# Side-chain changes in an antibody Fv directed at a VCBS repeat-containing protein

The binder, an antibody Fv, covers a surface of loops and short helical stretches on a VCBS repeat-containing protein from Sphingobacteriaceae. This surface joins the target's C-terminal segment, which is rich in aromatic and charged residues, to a loop near its N-terminus. All structures and binding outcomes here are computed predictions, not measurements.

Target sequence, possibly a single domain of the protein: MADINGDGVNDFVVNWYPSSGCCARNNFHVYLYQKDNTFSNYFDFINPSFFPKEKLVRGVDYGHPGEVPLYKYKWNGLNVDTVEYIYPADTLKKKFYLVQRYGDNNCPEKRKVLAAVPKEYLKITGYDWFIDY

Starting Fv: VH: QVQLVQSGAEVKKPGASVKVSCKASGYTFTDYRVHWVRQAPGQGLEWMGRIIFSSGTTKYAPRLQDRVTMTRDTSTSTVYMELSSLRSEDTAVYYCASQFIPLLYWGQGTTVTVSS VL: DVVMTQSPLSLPVTLGQPASISCKSSQSVDEEYVYTIINWFQQRPGQSPRRLIYQVSLRDPGVPDRFSGSGSGTDFTLKISRVEAEDVGVYYCLQIFEKLYLFGQGTRLEIK

Here is the predicted structure of the unmutated complex.
Amino acid sequence: MADINGDGVNDFVVNWYPSSGCCARNNFHVYLYQKDNTFSNYFDFINPSFFPKEKLVRGVDYGHPGEVPLYKYKWNGLNVDTVEYIYPADTLKKKFYLVQRYGDNNCPEKRKVLAAVPKEYLKITGYDWFIDY
Amino acid sequence: QVQLVQSGAEVKKPGASVKVSCKASGYTFTDYRVHWVRQAPGQGLEWMGRIIFSSGTTKYAPRLQDRVTMTRDTSTSTVYMELSSLRSEDTAVYYCASQFIPLLYWGQGTTVTVSS
Amino acid sequence: DVVMTQSPLSLPVTLGQPASISCKSSQSVDEEYVYTIINWFQQRPGQSPRRLIYQVSLRDPGVPDRFSGSGSGTDFTLKISRVEAEDVGVYYCLQIFEKLYLFGQGTRLEIK
């Protein structure tokens, strides 16, 4: 048990690899400890790394090495909001597309070109799966 | 419990080929990469390449890419590394290593001796 | 062109004392590439290699917390806070960049 969402109390975590599938899929169920001394329904994550001080989850999506995006989610109470995806733009891994969630202002979704991913992603357990050198 | 069992020791003449097997047990998924690493007597480690078990897609060390072939058999959970045009400097222990997120398991090693 | 230089090549240590092993890469991280991936391996006599640290600083499951990895740019370090008898062996760093998986030469750790 560890504090997963950064609310200062320990939560319950179960992880496993499914019995079938093509690709790296370390599944996590997170049950948040609540004020009424019960646990929430579980939250599903694939290949996550937890950053409770920032209230963030970063990870590698499900799929073949080098073809999957990085993701970043943010805890919002009993919700998990998508903050960004980072996609490889080429097989040489010299270019990436950052896709960020739009707010309430209805701006068109727009991808940004990156030459490198943010260094925080080096800290996730699946970075080498994403980059697939 | 995950286990990688490699084929037995081989003695080969220069110019021949060798094919080393690495059989996985203790898991039923194909979500992993298998690396091959060799070590000549008294020397350090050398990465040879890797194969993605599910797709069969490979990457090879540039110095070996014209002589090495990696394949897999999904029905037997076995990976193969074949090295052709053997030379005496290919004498080494050959290891397979199976990579999951974040885990890495090693085979016991296979000694290949190339002598005239 | 890319070279991994490991030092020292021989490291005699008194039991219970700290040890530090350095790897230096000839590849600059301020180019257009993503960050250097550095792994650290231990090979005990007569055994298969064992990964200790991956992605610069992440410990493999079951690796004692006396092992730590750090570094950035071209300079990376494996530290053992208190050497134990079971730590005898050869330690390798591995730099991963595209298809170039380059091991350092190895550092033999021995007890004085």

Residues are numbered sequentially along each chain, without an antibody numbering scheme. At the outset, the heavy chain meets target Y17–C23, P65 and the region around D128 and D132, while the light chain lies along target V117–D128 and surrounds the terminal Y133. Each mutant is made from, and compared with, the best design so far, called the incumbent.

## Heavy-chain I101L

In comparison to the incumbent, the binder carrying I101L shows essentially no change in predicted affinity. Like isoleucine, leucine at this CDR-H3 position rests against target T125, G126 and W129 and hydrogen-bonds to target Y17 through its backbone. The site apparently accepts either branching pattern. The incumbent keeps isoleucine.

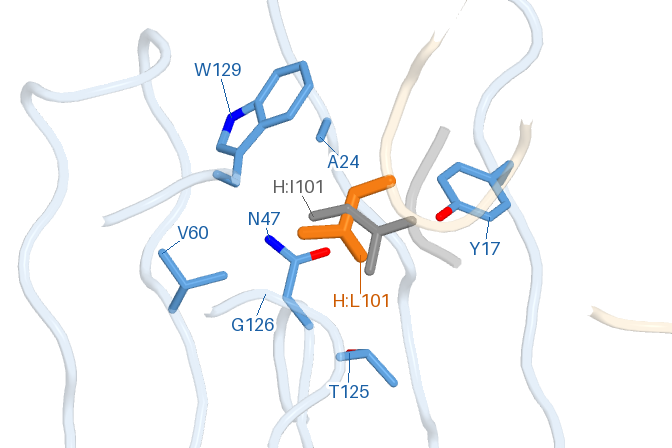
Heavy-chain I101L near target Y17, T125, G126 and W129, with the old side chain in gray, the new one in orange and target residues in blue. Dashes in these pictures mark polar contacts in a single prediction; only those that persist from model to model count as bonds in the text.

## Heavy-chain T28S

Versus the incumbent, the T28S mutant is predicted to be an equally good binder. Serine preserves the hydrogen bond from this CDR-H1 residue to the backbone of target S19, suggesting that the threonine methyl group adds little. The change is not retained.

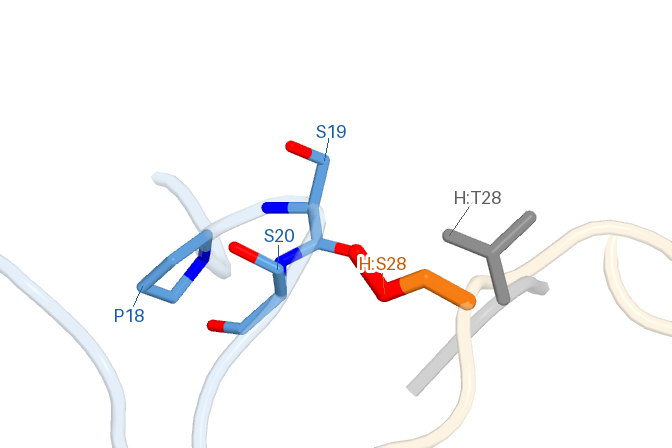
Heavy-chain T28S beside target P18, S19 and S20.

## Light-chain Y35S

In the Y35S mutant, modelled recognition of the target is intact. The CDR-L1 tyrosine lies against target V117, P118 and K119 and hydrogen-bonds to the backbone of V117 and K119, whereas serine only grazes target Y133. Light-chain V56 gains a contact with target L122, but the contacts do not clearly explain why so much can be given up. Tyrosine stays in the incumbent.

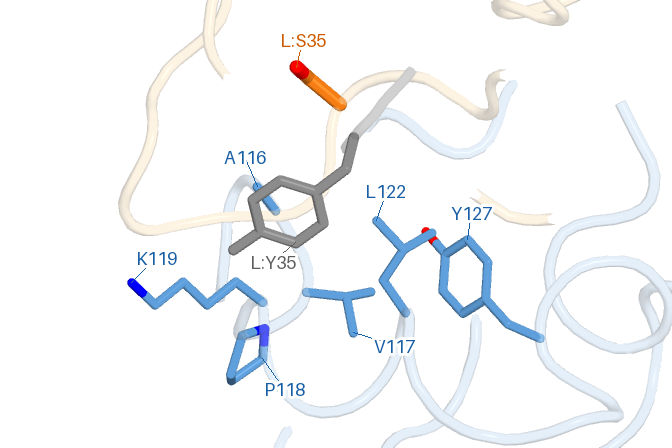
Light-chain Y35S with target V117, P118, K119 and L122.

## Light-chain I37L

Judged against the incumbent, I37L confers greatly diminished predicted binding. The CDR-L1 isoleucine nestles against target Y127, D128 and Y133, and with leucine the complex can no longer be modelled reliably. Because these side chains are isomers, the position probably depends on shape as well as hydrophobicity. The change is discarded.

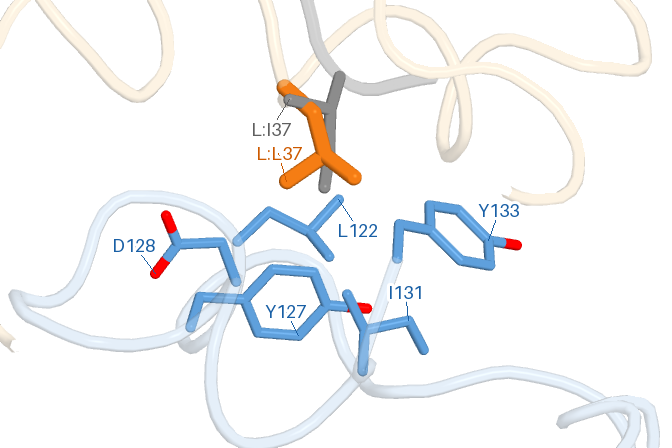
Light-chain I37L among target Y127, D128, I131 and Y133.

## Light-chain E98V

Adding E98V to the binder should make binding little different. Valine in CDR-L3 gives up the glutamate's salt bridge with target K94 but still touches target Y133, and heavy-chain T30 gains a backbone hydrogen bond with target G21. The salt bridge may be worth little, as is common when water competes for both charges. The incumbent is unchanged.

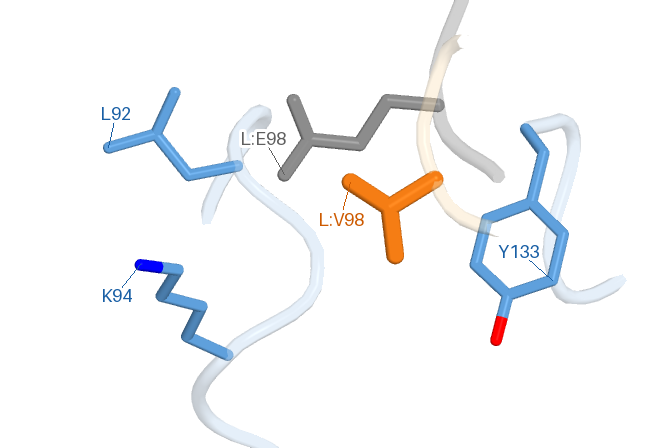
Light-chain E98V near target K94 and Y133.

## Heavy-chain R33S

Relative to the incumbent, the binder carrying R33S shows a large loss of predicted affinity. The CDR-H1 arginine forms salt bridges with target D128 and D132 and lies against W129; the serine mutant yields no dependable binding geometry. Serine has neither the charge nor the reach of arginine, so an anchor on this acidic patch is probably lost. Arginine is kept.

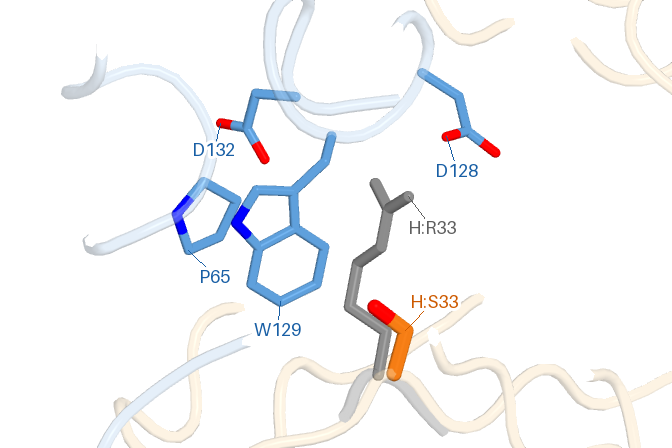
Heavy-chain R33S with target P65, D128, W129 and D132.

## Light-chain I37V

Versus the incumbent, the I37V mutant is expected to be a far weaker binder. Valine retains the β-branch of isoleucine but is one carbon shorter, and again the placement of the Fv becomes uncertain. Together with I37L, this suggests that fitting against target Y127, D128 and Y133 takes both the length and the branching of isoleucine, which remains in place.

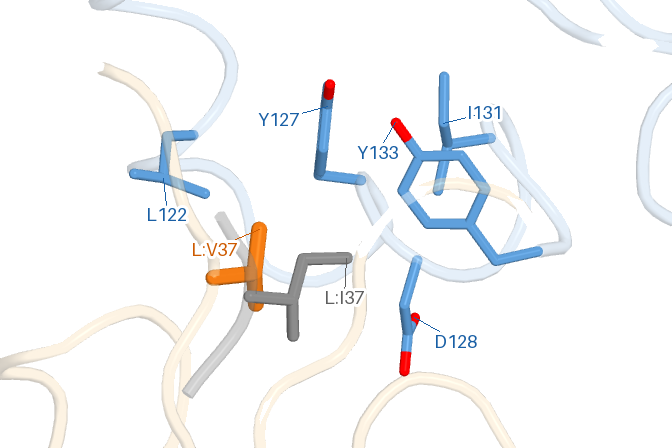
Light-chain I37V, laid onto the earlier design's pose, with target Y127, D128, I131 and Y133.

## Light-chain S57G

In the S57G mutant, predicted recognition is about the same. Neither serine nor glycine at this CDR-L2 position makes a persistent contact with the target, so removing the side chain plausibly costs little. The change is not carried forward.

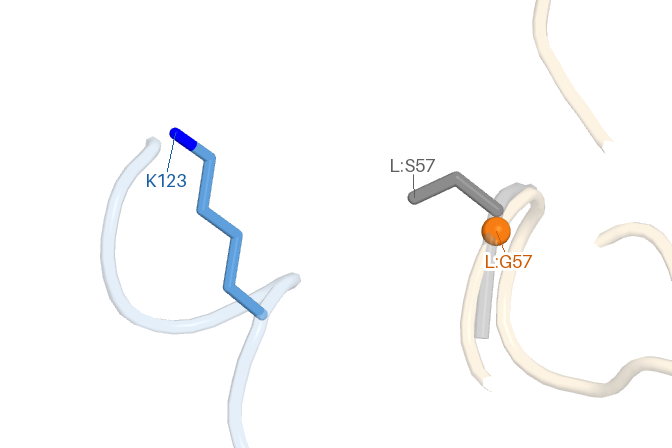
Light-chain S57G in the vicinity of target K123.

## Light-chain V34N

Judged against the incumbent, V34N confers improved predicted binding. The CDR-L1 valine only brushes target A116, whereas asparagine hydrogen-bonds to the backbone of target K93 and lies against F96 and I131. Its amide can pair with an exposed main chain as valine cannot, which may outweigh a lost contact between heavy-chain F29 and target P18. This mutant becomes the incumbent.

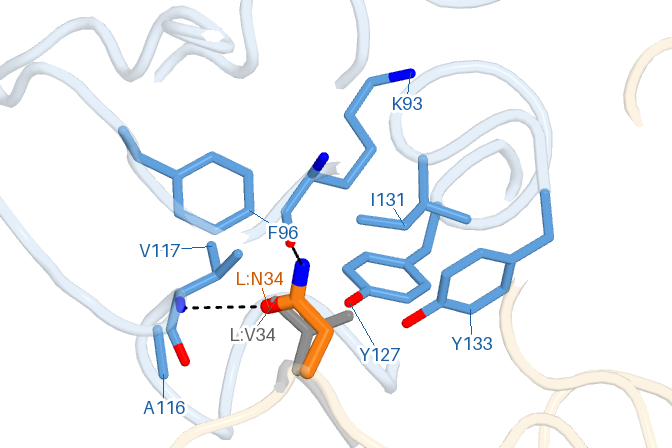
Light-chain V34N with target K93, F96, A116 and I131.

## Light-chain L58K

Adding L58K to the binder should make binding much weaker. The CDR-L2 leucine leans on target K123, and lysine replaces this packing with a hydrogen bond to the K123 backbone. Trading a nonpolar contact for a positive charge beside another lysine is a plausible cause. Although heavy-chain F29 and F100 gain contacts, hydrogen bonds are lost from light-chain N34 to target K93 and from heavy-chain K59 to target Y133. Leucine is retained.

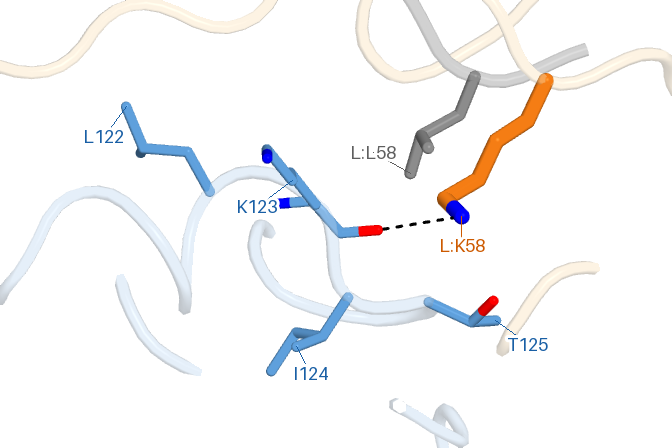
Light-chain L58K beside target L122, K123, I124 and T125.

## Heavy-chain S54L

Compared with the incumbent, the binder carrying S54L shows no appreciable change in computed affinity. Serine and leucine at this CDR-H2 position both make only glancing contact with target H64, so the added bulk seems to find nothing to fill. Packing shifts elsewhere without evident net benefit, and the change is set aside.

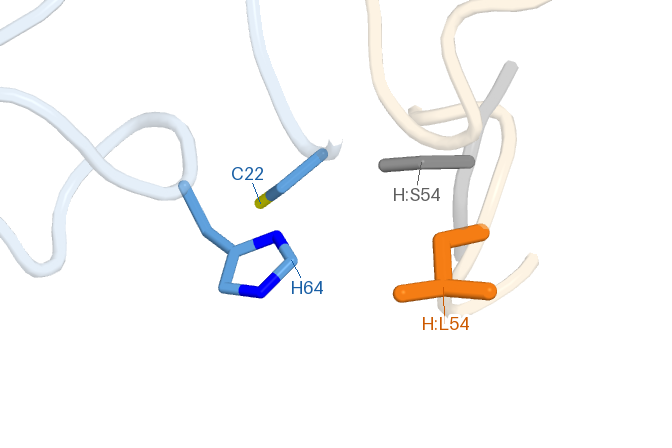
Heavy-chain S54L near target C22 and H64.

## Light-chain Q55I

Versus the incumbent, the Q55I mutant is predicted to be the weaker binder. The CDR-L2 glutamine hydrogen-bonds to the backbone of target L122, I124, Y127 and D128 while lying against Y127. Isoleucine touches L122 and Y127 but offers no side-chain donor or acceptor, probably leaving those main-chain groups without a partner. Glutamine stays.

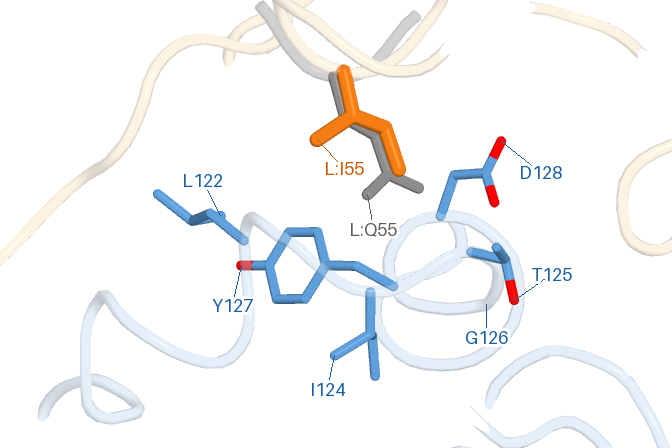
Light-chain Q55I with target L122, I124, Y127 and D128.

## Heavy-chain I52R

In the I52R mutant, modelled recognition of the target is better. Arginine in CDR-H2 preserves the isoleucine's contact with target P65 and adds salt bridges with target E67 and D132. Its aliphatic stem apparently serves the proline while its charged tip reaches the acids. The gain comes despite the loss of the salt bridge between heavy-chain R33 and target D128. The change joins light-chain V34N in the new incumbent.

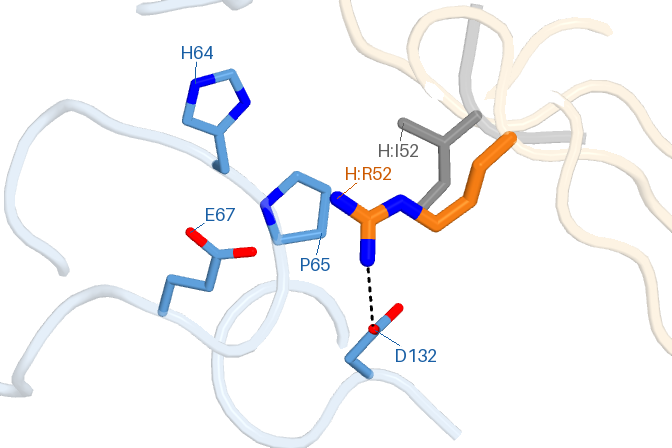
Heavy-chain I52R with target H64, P65, E67 and D132.

## Light-chain F97V

Judged against the incumbent, F97V confers diminished predicted binding. The CDR-L3 phenylalanine rests against target Y133, which the smaller valine scarcely reaches. The terminal tyrosine probably benefits from a broad nonpolar partner here, and phenylalanine is kept.

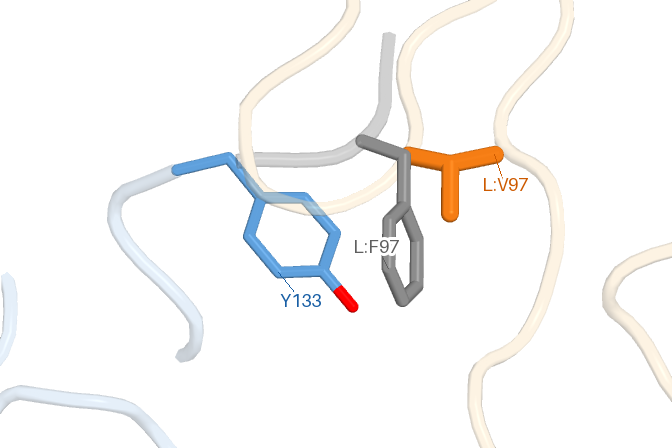
Light-chain F97V next to target Y133.

## Light-chain Y101R

Adding Y101R to the binder should leave binding about as tight as before. Arginine in CDR-L3 maintains the tyrosine's hydrogen bond to the backbone of target Y133 and also lies against that residue. Contacts are both gained and lost elsewhere. A long hydrogen-bond donor seems sufficient, whether aromatic or not, and the incumbent stands.

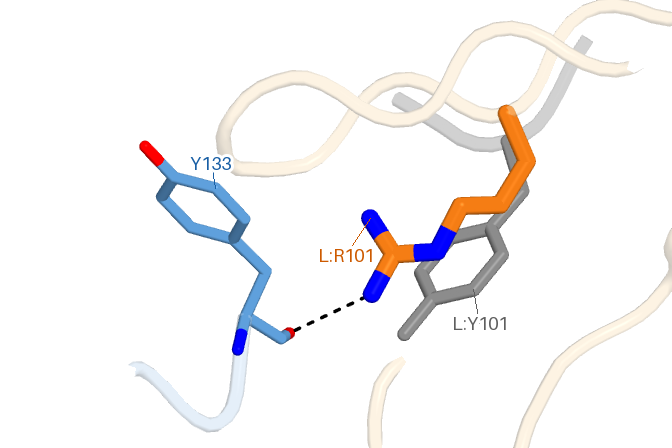
Light-chain Y101R next to target Y133.

## Light-chain T36S

Against the incumbent, the binder carrying T36S shows essentially unchanged predicted affinity. The CDR-L1 threonine has no lasting target contact, and serine only skims target L122. Heavy-chain R33 loses a hydrogen bond to the backbone of target D128 without apparent cost. The change is not adopted.

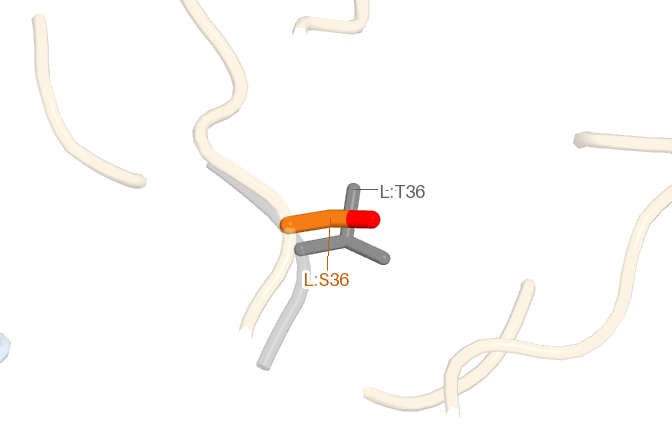
Light-chain T36S, with no target residue close enough to be drawn.

## The resulting design

The best design combines light-chain V34N with heavy-chain I52R and is predicted to bind far better than the starting Fv, although its modelled interface carries only moderate confidence. Heavy-chain R52 keeps its salt bridges in this model. The contacts first seen for light-chain N34 do not persist, so the explanation for its benefit remains tentative.

Final Fv: VH: QVQLVQSGAEVKKPGASVKVSCKASGYTFTDYRVHWVRQAPGQGLEWMGRIRFSSGTTKYAPRLQDRVTMTRDTSTSTVYMELSSLRSEDTAVYYCASQFIPLLYWGQGTTVTVSS VL: DVVMTQSPLSLPVTLGQPASISCKSSQSVDEEYNYTIINWFQQRPGQSPRRLIYQVSLRDPGVPDRFSGSGSGTDFTLKISRVEAEDVGVYYCLQIFEKLYLFGQGTRLEIK

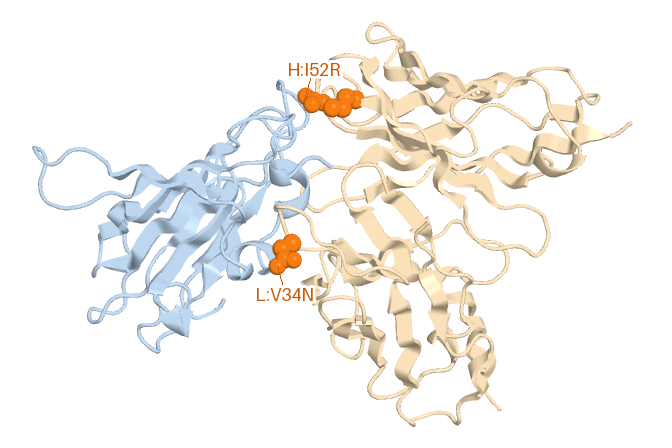
The whole final complex, with the target in pale blue, the binder in pale orange and side chains that differ from the start as orange spheres.

## What this target asks of a binder

The predictions favor long, positively charged side chains facing the acidic patch of target E67, D128 and D132, supplied by arginine at heavy-chain 33 and 52. Against target Y127 and Y133 they favor closely fitted nonpolar groups, namely isoleucine at light-chain 37 and phenylalanine at light-chain 97. Amides are preferred at light-chain 55, where glutamine meets the target backbone between L122 and D128, and at light-chain 34, where asparagine outperforms valine. Beside target K123, leucine at light-chain 58 is strongly preferred to lysine.

The changes tested at heavy-chain 28, 54 and 101 and at light-chain 35, 36, 57, 98 and 101 are predicted to be neutral, even where they remove a salt bridge or extensive packing. The predictions argue against shortening heavy-chain R33 or light-chain F97, replacing the amide of light-chain Q55 with a hydrocarbon, placing a positive charge beside target K123, and making even conservative changes at light-chain I37.